The starting design was a 117-residue nanobody set against a bacterial DUF6876 domain-containing protein, gripping it mainly through CDR2. Structures and outcomes here all come from computational predictions of the complex, and none was measured.

Target sequence: MKGHKMHLEIQDLSQFTGTQYWYKNSLFPGYTYTDGVKYVATQANAYWLMDAILSHQLIPKVKRELFQQWTLTLTENSAAVLVCDDGNDNVVMQIHIAFTDFPLSEIKMYLTNKVLLLPSEY

Starting nanobody: QVQLQESGGGLVQAGGSLRLSCKASGIIVRNSIVTWYRQAPGKERELVALIISMGITYTVDSVKGRFTISRDNVQNTVYLEMNNLKPEDTAVYYCNAKISEEDTDYWGQGTQVTVSS

Folding the sequences together gives this model.
């Protein structure tokens, strides 16, 4: 069932080269996210992706990585894989997602200094 | 008032199965991050599994393929299904819930799981 049209194209992300505002996450208020991440979350109905990334900070091997690159990649049958790496091609963890309607085949976000941001905002 | 009530622990032979329950009141588990931790005697409490609002789950490598976390939104309950249990799984298992904009987590009382060889 598709209740409304998600509107997000890859070229829309390049406009975010920094952030004007810092938004608190409701479940993890010690973390903030940028204008670019908010745009993705609202346009792609993807606050769940932010929640997934931030909830995995409860895992010690993830939390101790000072710089984290999170990549969501769509796979067959509306499934996806969410991968955390340290920015140097060392995978920290991999999460299988059974279903998502995320509108892009791939998106990356960085988590550093407790801020979730787009690579273009780094 | 938030309360978490664990149940389903007990004594089981190695290779056996148990299903732990974390029944919540005062919060909605669908909107929460619910985590199972365990603590063996003399060891630090360790994360076992978690589930978030979209039903995305994580399970630590040491129990991967043997333990499954799940949620029943109607019963407001989170489960930990434990299969192929080993003596090293012996511990007190705790349910934890994290909800929006609170400085502290909510914890259950714990349920003992003992796996005999």
């Amino acid at each position: 069932m598709k209740g409304h049209k998600m509107h997000l194209e890859i070229q829309d992300l390049s406009q975010f080269t920094g952030t004007q505002y810092w938004y608190k996450n409701s479940l993890f208020p010690g973390y903030t996210y940028t204008d670019g991440v908010k745009y993705v979350a609202t346009q792609a109905n993807a606050y769940w992706l932010m929640d997934a990334i931030l909830s995995h900070q409860l895992i010690p091997k993830v939390k101790r990585e000072l710089f984290q690159q999170w990549t969501l990649t769509l796979t067959e049958n509306s499934a996806a894989v969410l991968v955390c790496d340290d920015g140097n091609d060392n995978v920290v963890m991999q999460i299988h997602i059974a279903f998502t309607d995320f509108p892009l085949s791939e998106i990356k976000m960085y988590l550093t200094n407790k801020v979730l941001l787009l690579p273009s905002e780094y | 008032q938030v309360q978490l009530q664990e149940s389903g622990g007990g004594l089981v032979q190695a290779g056996g199965s148990l299903r732990l329950s974390c029944k919540a009141s005062g919060i909605i588990v669908r909107n929460s991050i619910v985590t199972w931790y365990r603590q063996a005697p003399g060891k630090e409490r360790e994360l076992v599994a978690l589930i978030i609002s979209m039903g995305i789950t994580y399970t630590v490598d040491s129990v991967k393929g043997r333990f499954t976390i799940s949620r029943d939104n109607v019963q407001n309950t989170v489960y930990l299904e434990m299969n192929n249990l080993k003596p090293e799984d012996t511990a007190v298992y705790y349910c934890n819930a994290k909800i929006s904009e609170e400085d502290t987590d909510y914890w259950g009382q714990g349920t003992q799981v003992t796996v005999s060889s």

Residues are numbered sequentially along each chain, without an antibody numbering scheme. In CDR2, Ile52 lay against the target's helical Asp51 and Ala52, Met54 against its Trp48, Ile56 against its Trp48 and Ile97, and Tyr58 across its His56, Ile59 and Met93. CDR1's Ile33 reached the target's Leu27, Phe28 and Ser55, while CDR3's Lys98, Ser100 and Glu101 met the target loop running from Ser26 to Phe28. From the framework, Leu47 touched the target's Leu58, and Asp61 formed a salt bridge with its Lys61. Each variant was compared with its parent, the best design up to that point.

The first variant, Y58S in CDR2, raised predicted affinity greatly. Serine gave up tyrosine's contacts with the target's Ile59 and Met93 but hydrogen-bonded to its His56, and the binder's Leu50 now reached Ile59. A small polar side chain may fit beside this histidine more comfortably than a bulky ring. This variant became the parent.

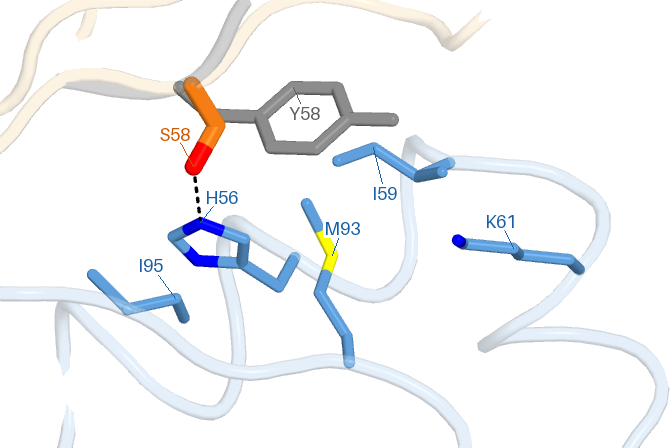
Y58S near the target's His56, Ile59 and Met93, with the old side chain gray, the new one orange and target residues blue. In every panel, a dashed line is a polar contact in that particular model; the description keeps to bonds found in a majority of the models.

With K98E in CDR3, computed binding fell sharply. Lysine had rested on the target's Phe28, whereas glutamate only grazed its Leu27. Lysine's long hydrocarbon stem can lie along an aromatic ring, and the shorter, negatively charged glutamate is probably a poor partner for this greasy loop.

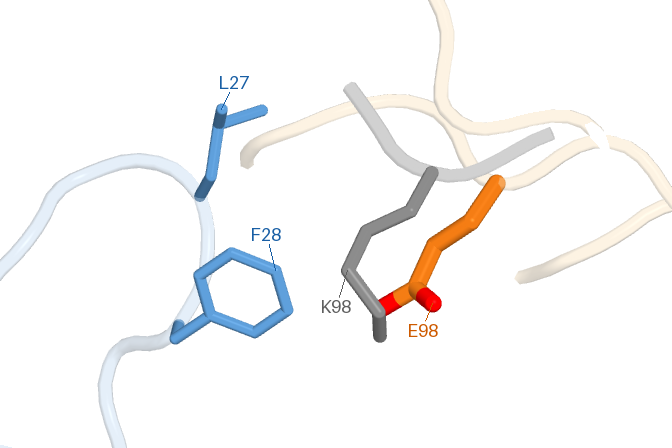
K98E beside the target's Leu27 and Phe28.

I52L, I56L and S100L together made predicted binding much weaker. Leu52 added a contact with the target's Asp51, and Leu100 settled onto its Ser26 and Leu27, but Leu56 lost its Trp48 and kept only Ile97. Leaving the tryptophan may have been costly, though the three effects cannot be separated.

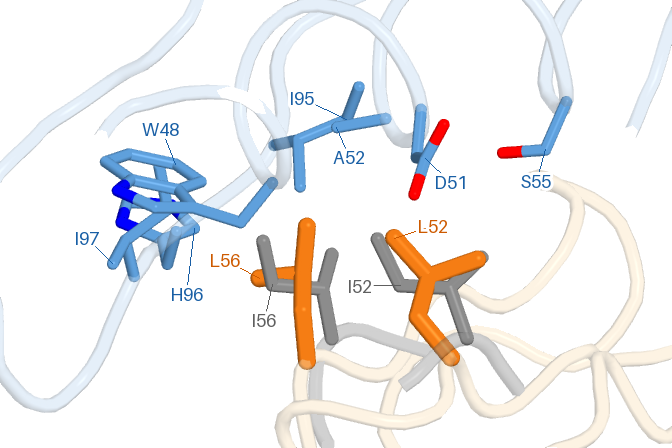
I56L and I52L with the target's Trp48, Asp51, Ala52 and Ile97.

The modelled interface improved with I33L, I99T and D103S. In CDR1, Leu33 kept the target's Phe28 and Ser55 and let go of Leu27, which the binder's Lys98 picked up. In CDR3, Thr99 stayed peripheral, while Ser103 met the target's Pro29, where aspartate had made no lasting contact. Removing a charge beside a nonpolar loop could have helped, but the gain belongs to the trio, and all three were carried forward.

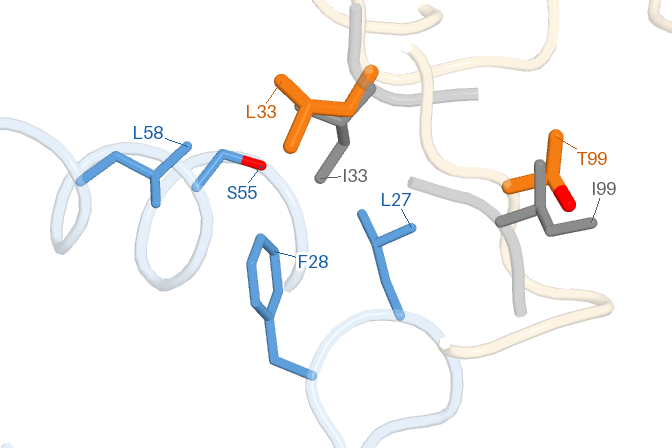
I33L and I99T near the target's Leu27, Phe28 and Ser55.

K98R left predicted affinity essentially unchanged. Arginine covered the target's Leu27 and Phe28 as lysine had, and added a hydrogen bond to the Leu27 backbone. That bond brought no evident benefit, so the parent kept its lysine.

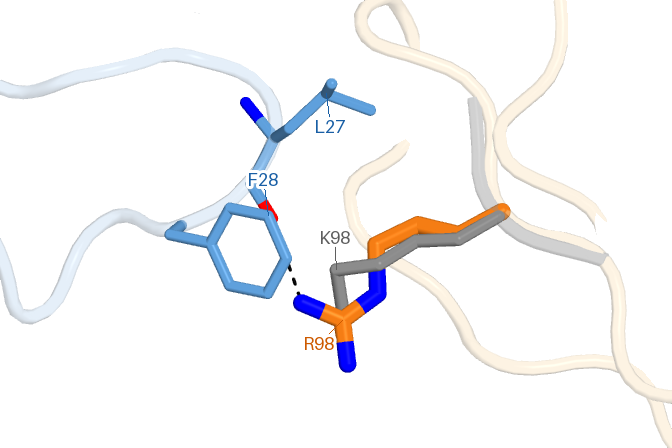
K98R against the target's Leu27 and Phe28.

A variant carrying M54V, I56Y and K98M scored far below the parent. Each new side chain kept its predecessor's partners on the target: Trp48 for Val54, Trp48 and Ile97 for Tyr56, and Leu27 and Phe28 for Met98. The binder's Asp61, however, lost its salt bridge, perhaps a sign that the reshaped CDR2 sat less well.

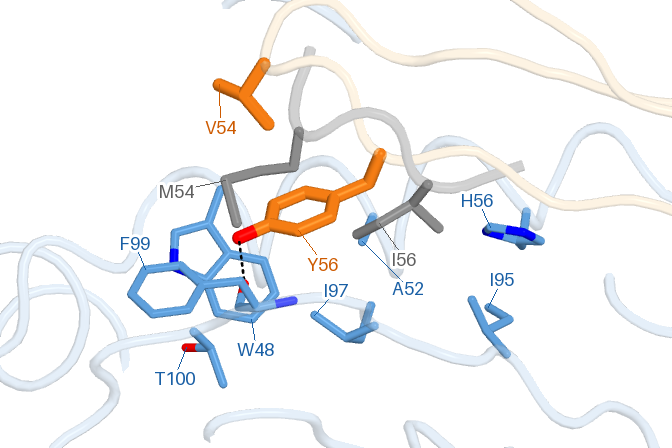
I56Y and M54V around the target's Trp48 and Ile97.

Computed binding also dropped steeply with L50S, S58T and S100L. Ser50 lost leucine's hold on the target's Ile59. Thr58 touched that residue but, despite its hydroxyl, made no hydrogen bond to the target's His56. Leu100 reached the target's Leu27, while the binder's Ile56 slipped off Trp48. Any of these CDR2 losses might have contributed.

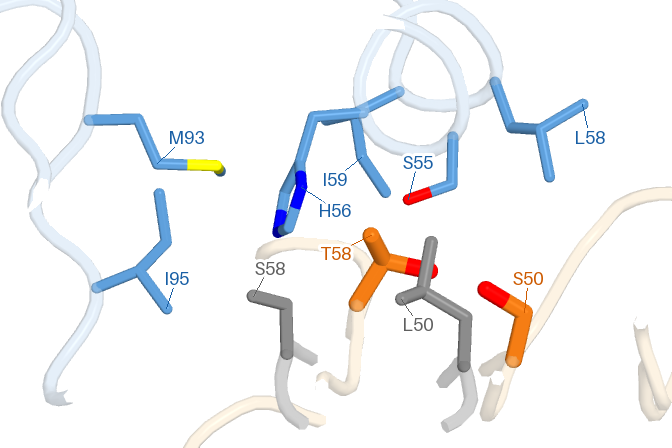
S58T and L50S near the target's His56, Leu58 and Ile59.

L33I, S58D and T99S gave much lower predicted affinity. Ile33 regained the target's Leu27 as the binder's Lys98 lost it, and Ser99 remained marginal. Asp58 kept the hydrogen bond to the target's His56 and also touched Ile59 and Met93. Placing a carboxylate against those hydrophobic residues may have cost more than the added contact was worth.

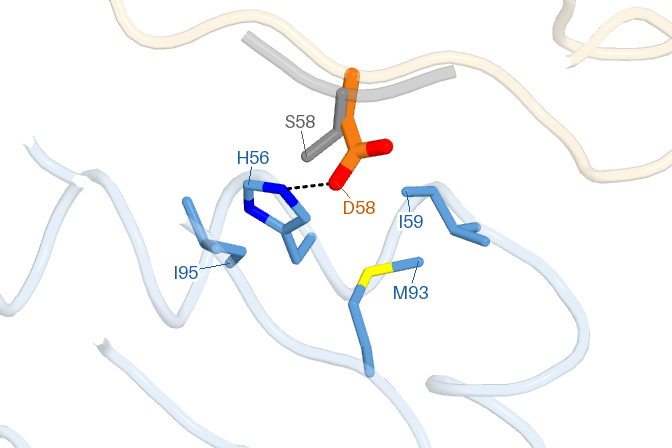
S58D with the target's His56, Ile59 and Met93.

Under T35D, M54W and T59Y, the modelled interface deteriorated badly. Trp54 lay on the target's Trp48 as methionine had, while Asp35 and Tyr59 only brushed its Leu58 and Met93, respectively, like the threonines before them. The contacts do not explain the drop.

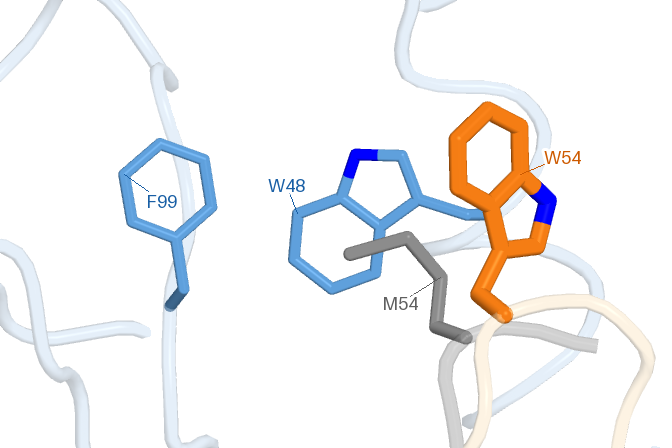
M54W beside the target's Trp48 and Phe99.

Predicted binding was far weaker with I52L, S58Q and K98R, and the nanobody shifted on the target. Gln58 still hydrogen-bonded to the target's His56 but spread onto Ser55, Leu58 and Ile59. Leu52 added the target's Asp51, and Arg98 left Phe28 and formed a salt bridge with that same aspartate. The framework's Leu47 lost both its partners, the target's Leu58 and Ile59, and the new contacts apparently did not compensate.

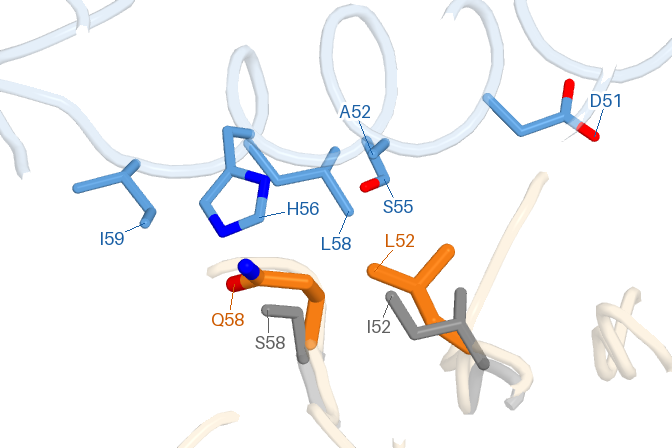
S58Q and I52L near the target's Asp51, Ser55 and His56, with the old binder laid onto the new pose.

On its own, T35W in CDR1 lowered computed binding. Threonine had scarcely reached the target's Leu58, whereas tryptophan pressed against its Phe28, Ser55 and Leu58, and the binder's Leu33 lost Ser55. The large ring probably crowded a patch that its neighbours already covered well.

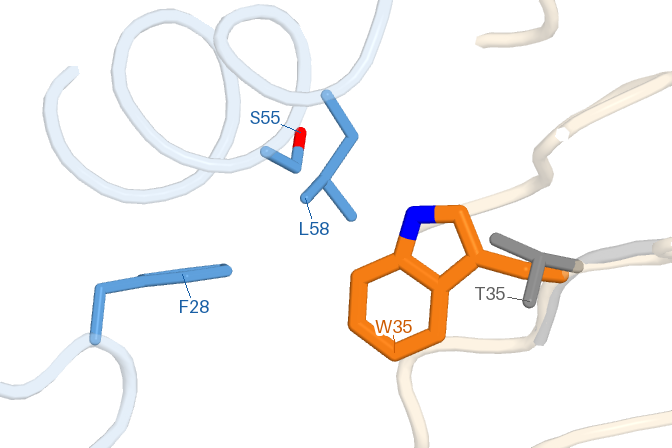
T35W among the target's Phe28, Ser55 and Leu58.

M54I, S58Q and K98R scored below the parent, again with a shifted pose. Ile54 touched the target's Ile97 as well as Trp48, and Gln58 kept the His56 hydrogen bond. Arg98 traded the target's Leu27 and Phe28 for a hydrogen bond to Ser26, and the binder's Leu33 lost Phe28 and Ser55. Both shifted variants contained Gln58, and K98R alone had caused no shift, which casts suspicion on the longer side chain at position 58.

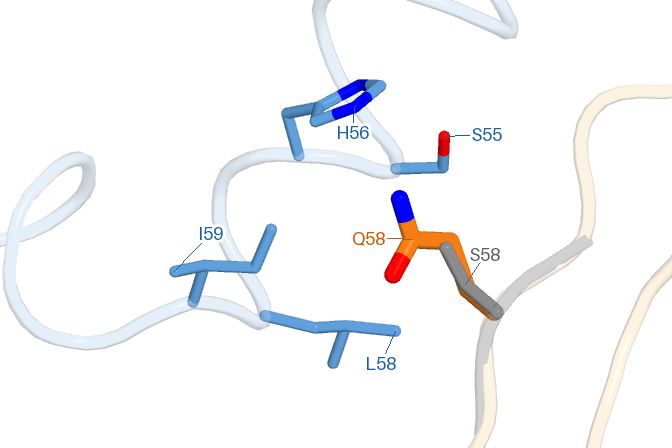
S58Q by the target's Ser55, His56, Leu58 and Ile59, with the old binder superimposed on the new pose.

Predicted affinity went down with L33Y, I52V and S100G. Tyr33 held the target's Phe28 but exchanged Ser55 for Leu27, the shorter Val52 fell away from its Ala52, and Gly100 stayed at the fringe. Together these changes seem to have loosened the hold on the target's helix.

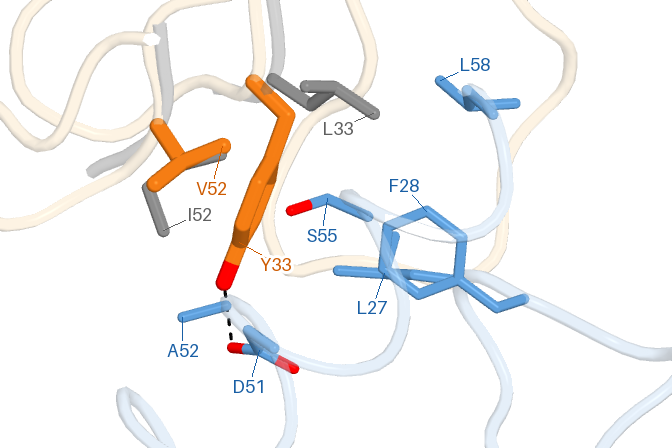
L33Y and I52V near the target's Leu27, Phe28, Ala52 and Ser55.

N31I, I52L and K98R made predicted binding stronger. Like the asparagine it replaced, Ile31 had no stable target contact, but its neighbour Ser32 now met the target's Leu27. Leu52 touched the target's Ser55 in addition to Ala52, and Arg98 hydrogen-bonded to the Leu27 backbone. Since K98R alone had been neutral, the gain probably involved one or both of the other mutations. This variant became the parent.

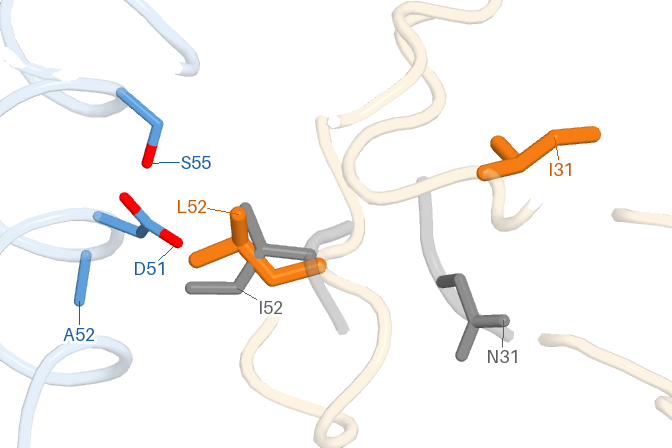
I52L and N31I, with the target's Asp51, Ala52 and Ser55.

S32D, S58K and S103D sent computed binding far down. No reliable pose emerged, so the new contacts are unknown. In the parent, Ser32 touched the target's Leu27, Ser58 bonded to its His56, and Ser103 touched its Leu27 and Pro29. Putting charges at all three closely fitted spots may have been too much.

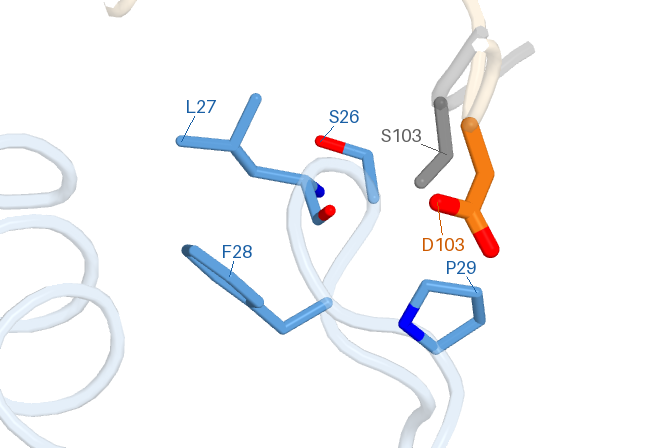
S103D near the target's Leu27 and Pro29, with the variant laid onto the parent's pose.

R98M scored about level with the parent, which kept its arginine. Methionine lost the backbone hydrogen bond yet still lay on the target's Leu27 and Phe28. Alongside the results for lysine and glutamate, this suggests that the position needs a long stem for packing, with a positive charge being optional.

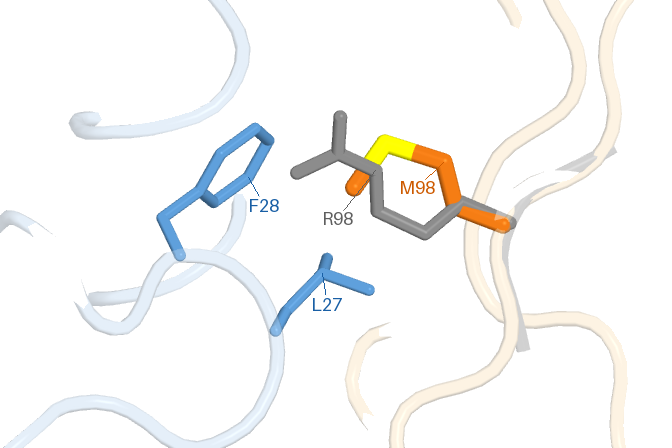
R98M against the target's Leu27 and Phe28.

The modelled interface deteriorated sharply with L33F, L50K and S103T. Phe33 added the target's Leu58, Lys50 left its Ile59 to hydrogen-bond with Ser55, and Thr103 kept Pro29 but lost Leu27. The binder's Arg98 also stopped packing against the target's Leu27 and Phe28. Lost hydrophobic packing and a charge brought into the interface are both plausible causes.

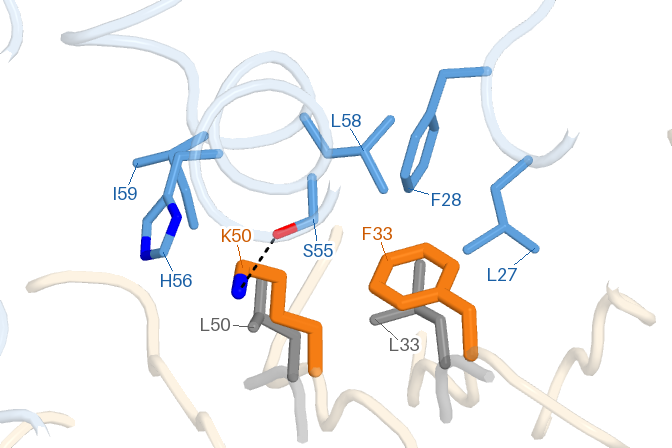
L33F and L50K near the target's Phe28, Ser55, Leu58 and Ile59.

S32Q in CDR1 made no appreciable difference to predicted affinity. Glutamine touched the target's Leu27 just as serine had, suggesting room for either neutral polar side chain. The parent was retained.

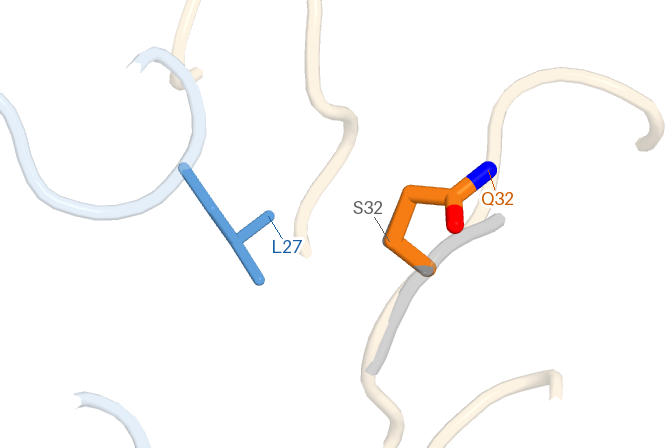
S32Q beside the target's Leu27.

The best design overall carried N31I, I33L, I52L, Y58S, K98R, I99T and D103S. Its predicted binding was far stronger than that of the starting design, and its interface was modelled with confidence.

Final nanobody: QVQLQESGGGLVQAGGSLRLSCKASGIIVRISLVTWYRQAPGKERELVALILSMGITSTVDSVKGRFTISRDNVQNTVYLEMNNLKPEDTAVYYCNARTSEESTDYWGQGTQVTVSS

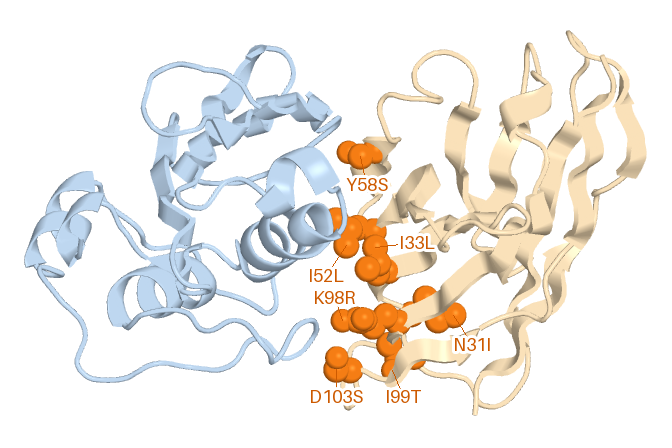
The final complex, with the target pale blue, the binder pale orange and side chains that differ from the start as orange spheres.

For this target, the predictions favor a small, neutral hydrogen-bonding residue facing His56. Serine at binder position 58 gave the only large gain from a single mutation, and every variant that replaced it fared worse, although always with other changes present. Around it, they favor medium-sized aliphatic side chains: binder Leu47 and Leu50 on the target's Leu58 and Ile59, Leu52 on its Ala52 and Ser55, and Met54 and Ile56 on its Trp48. The best design also kept the salt bridge from binder Asp61 to target Lys61.

At the target's Leu27, Phe28 and Pro29 loop, the predictions favor leucine at binder position 33, a long side chain such as lysine, arginine or methionine at 98, and neutral polar residues at 32 and 103. The clearest things to avoid are glutamate at 98 and tryptophan at 35, each unfavorable on its own. Evidence from combined mutations also argues against aromatic rings at 33, 54 and 56, and against charges at 50 and 58. Extra contacts often came with weaker predicted binding, so the models favor a close fit on these patches over added bulk.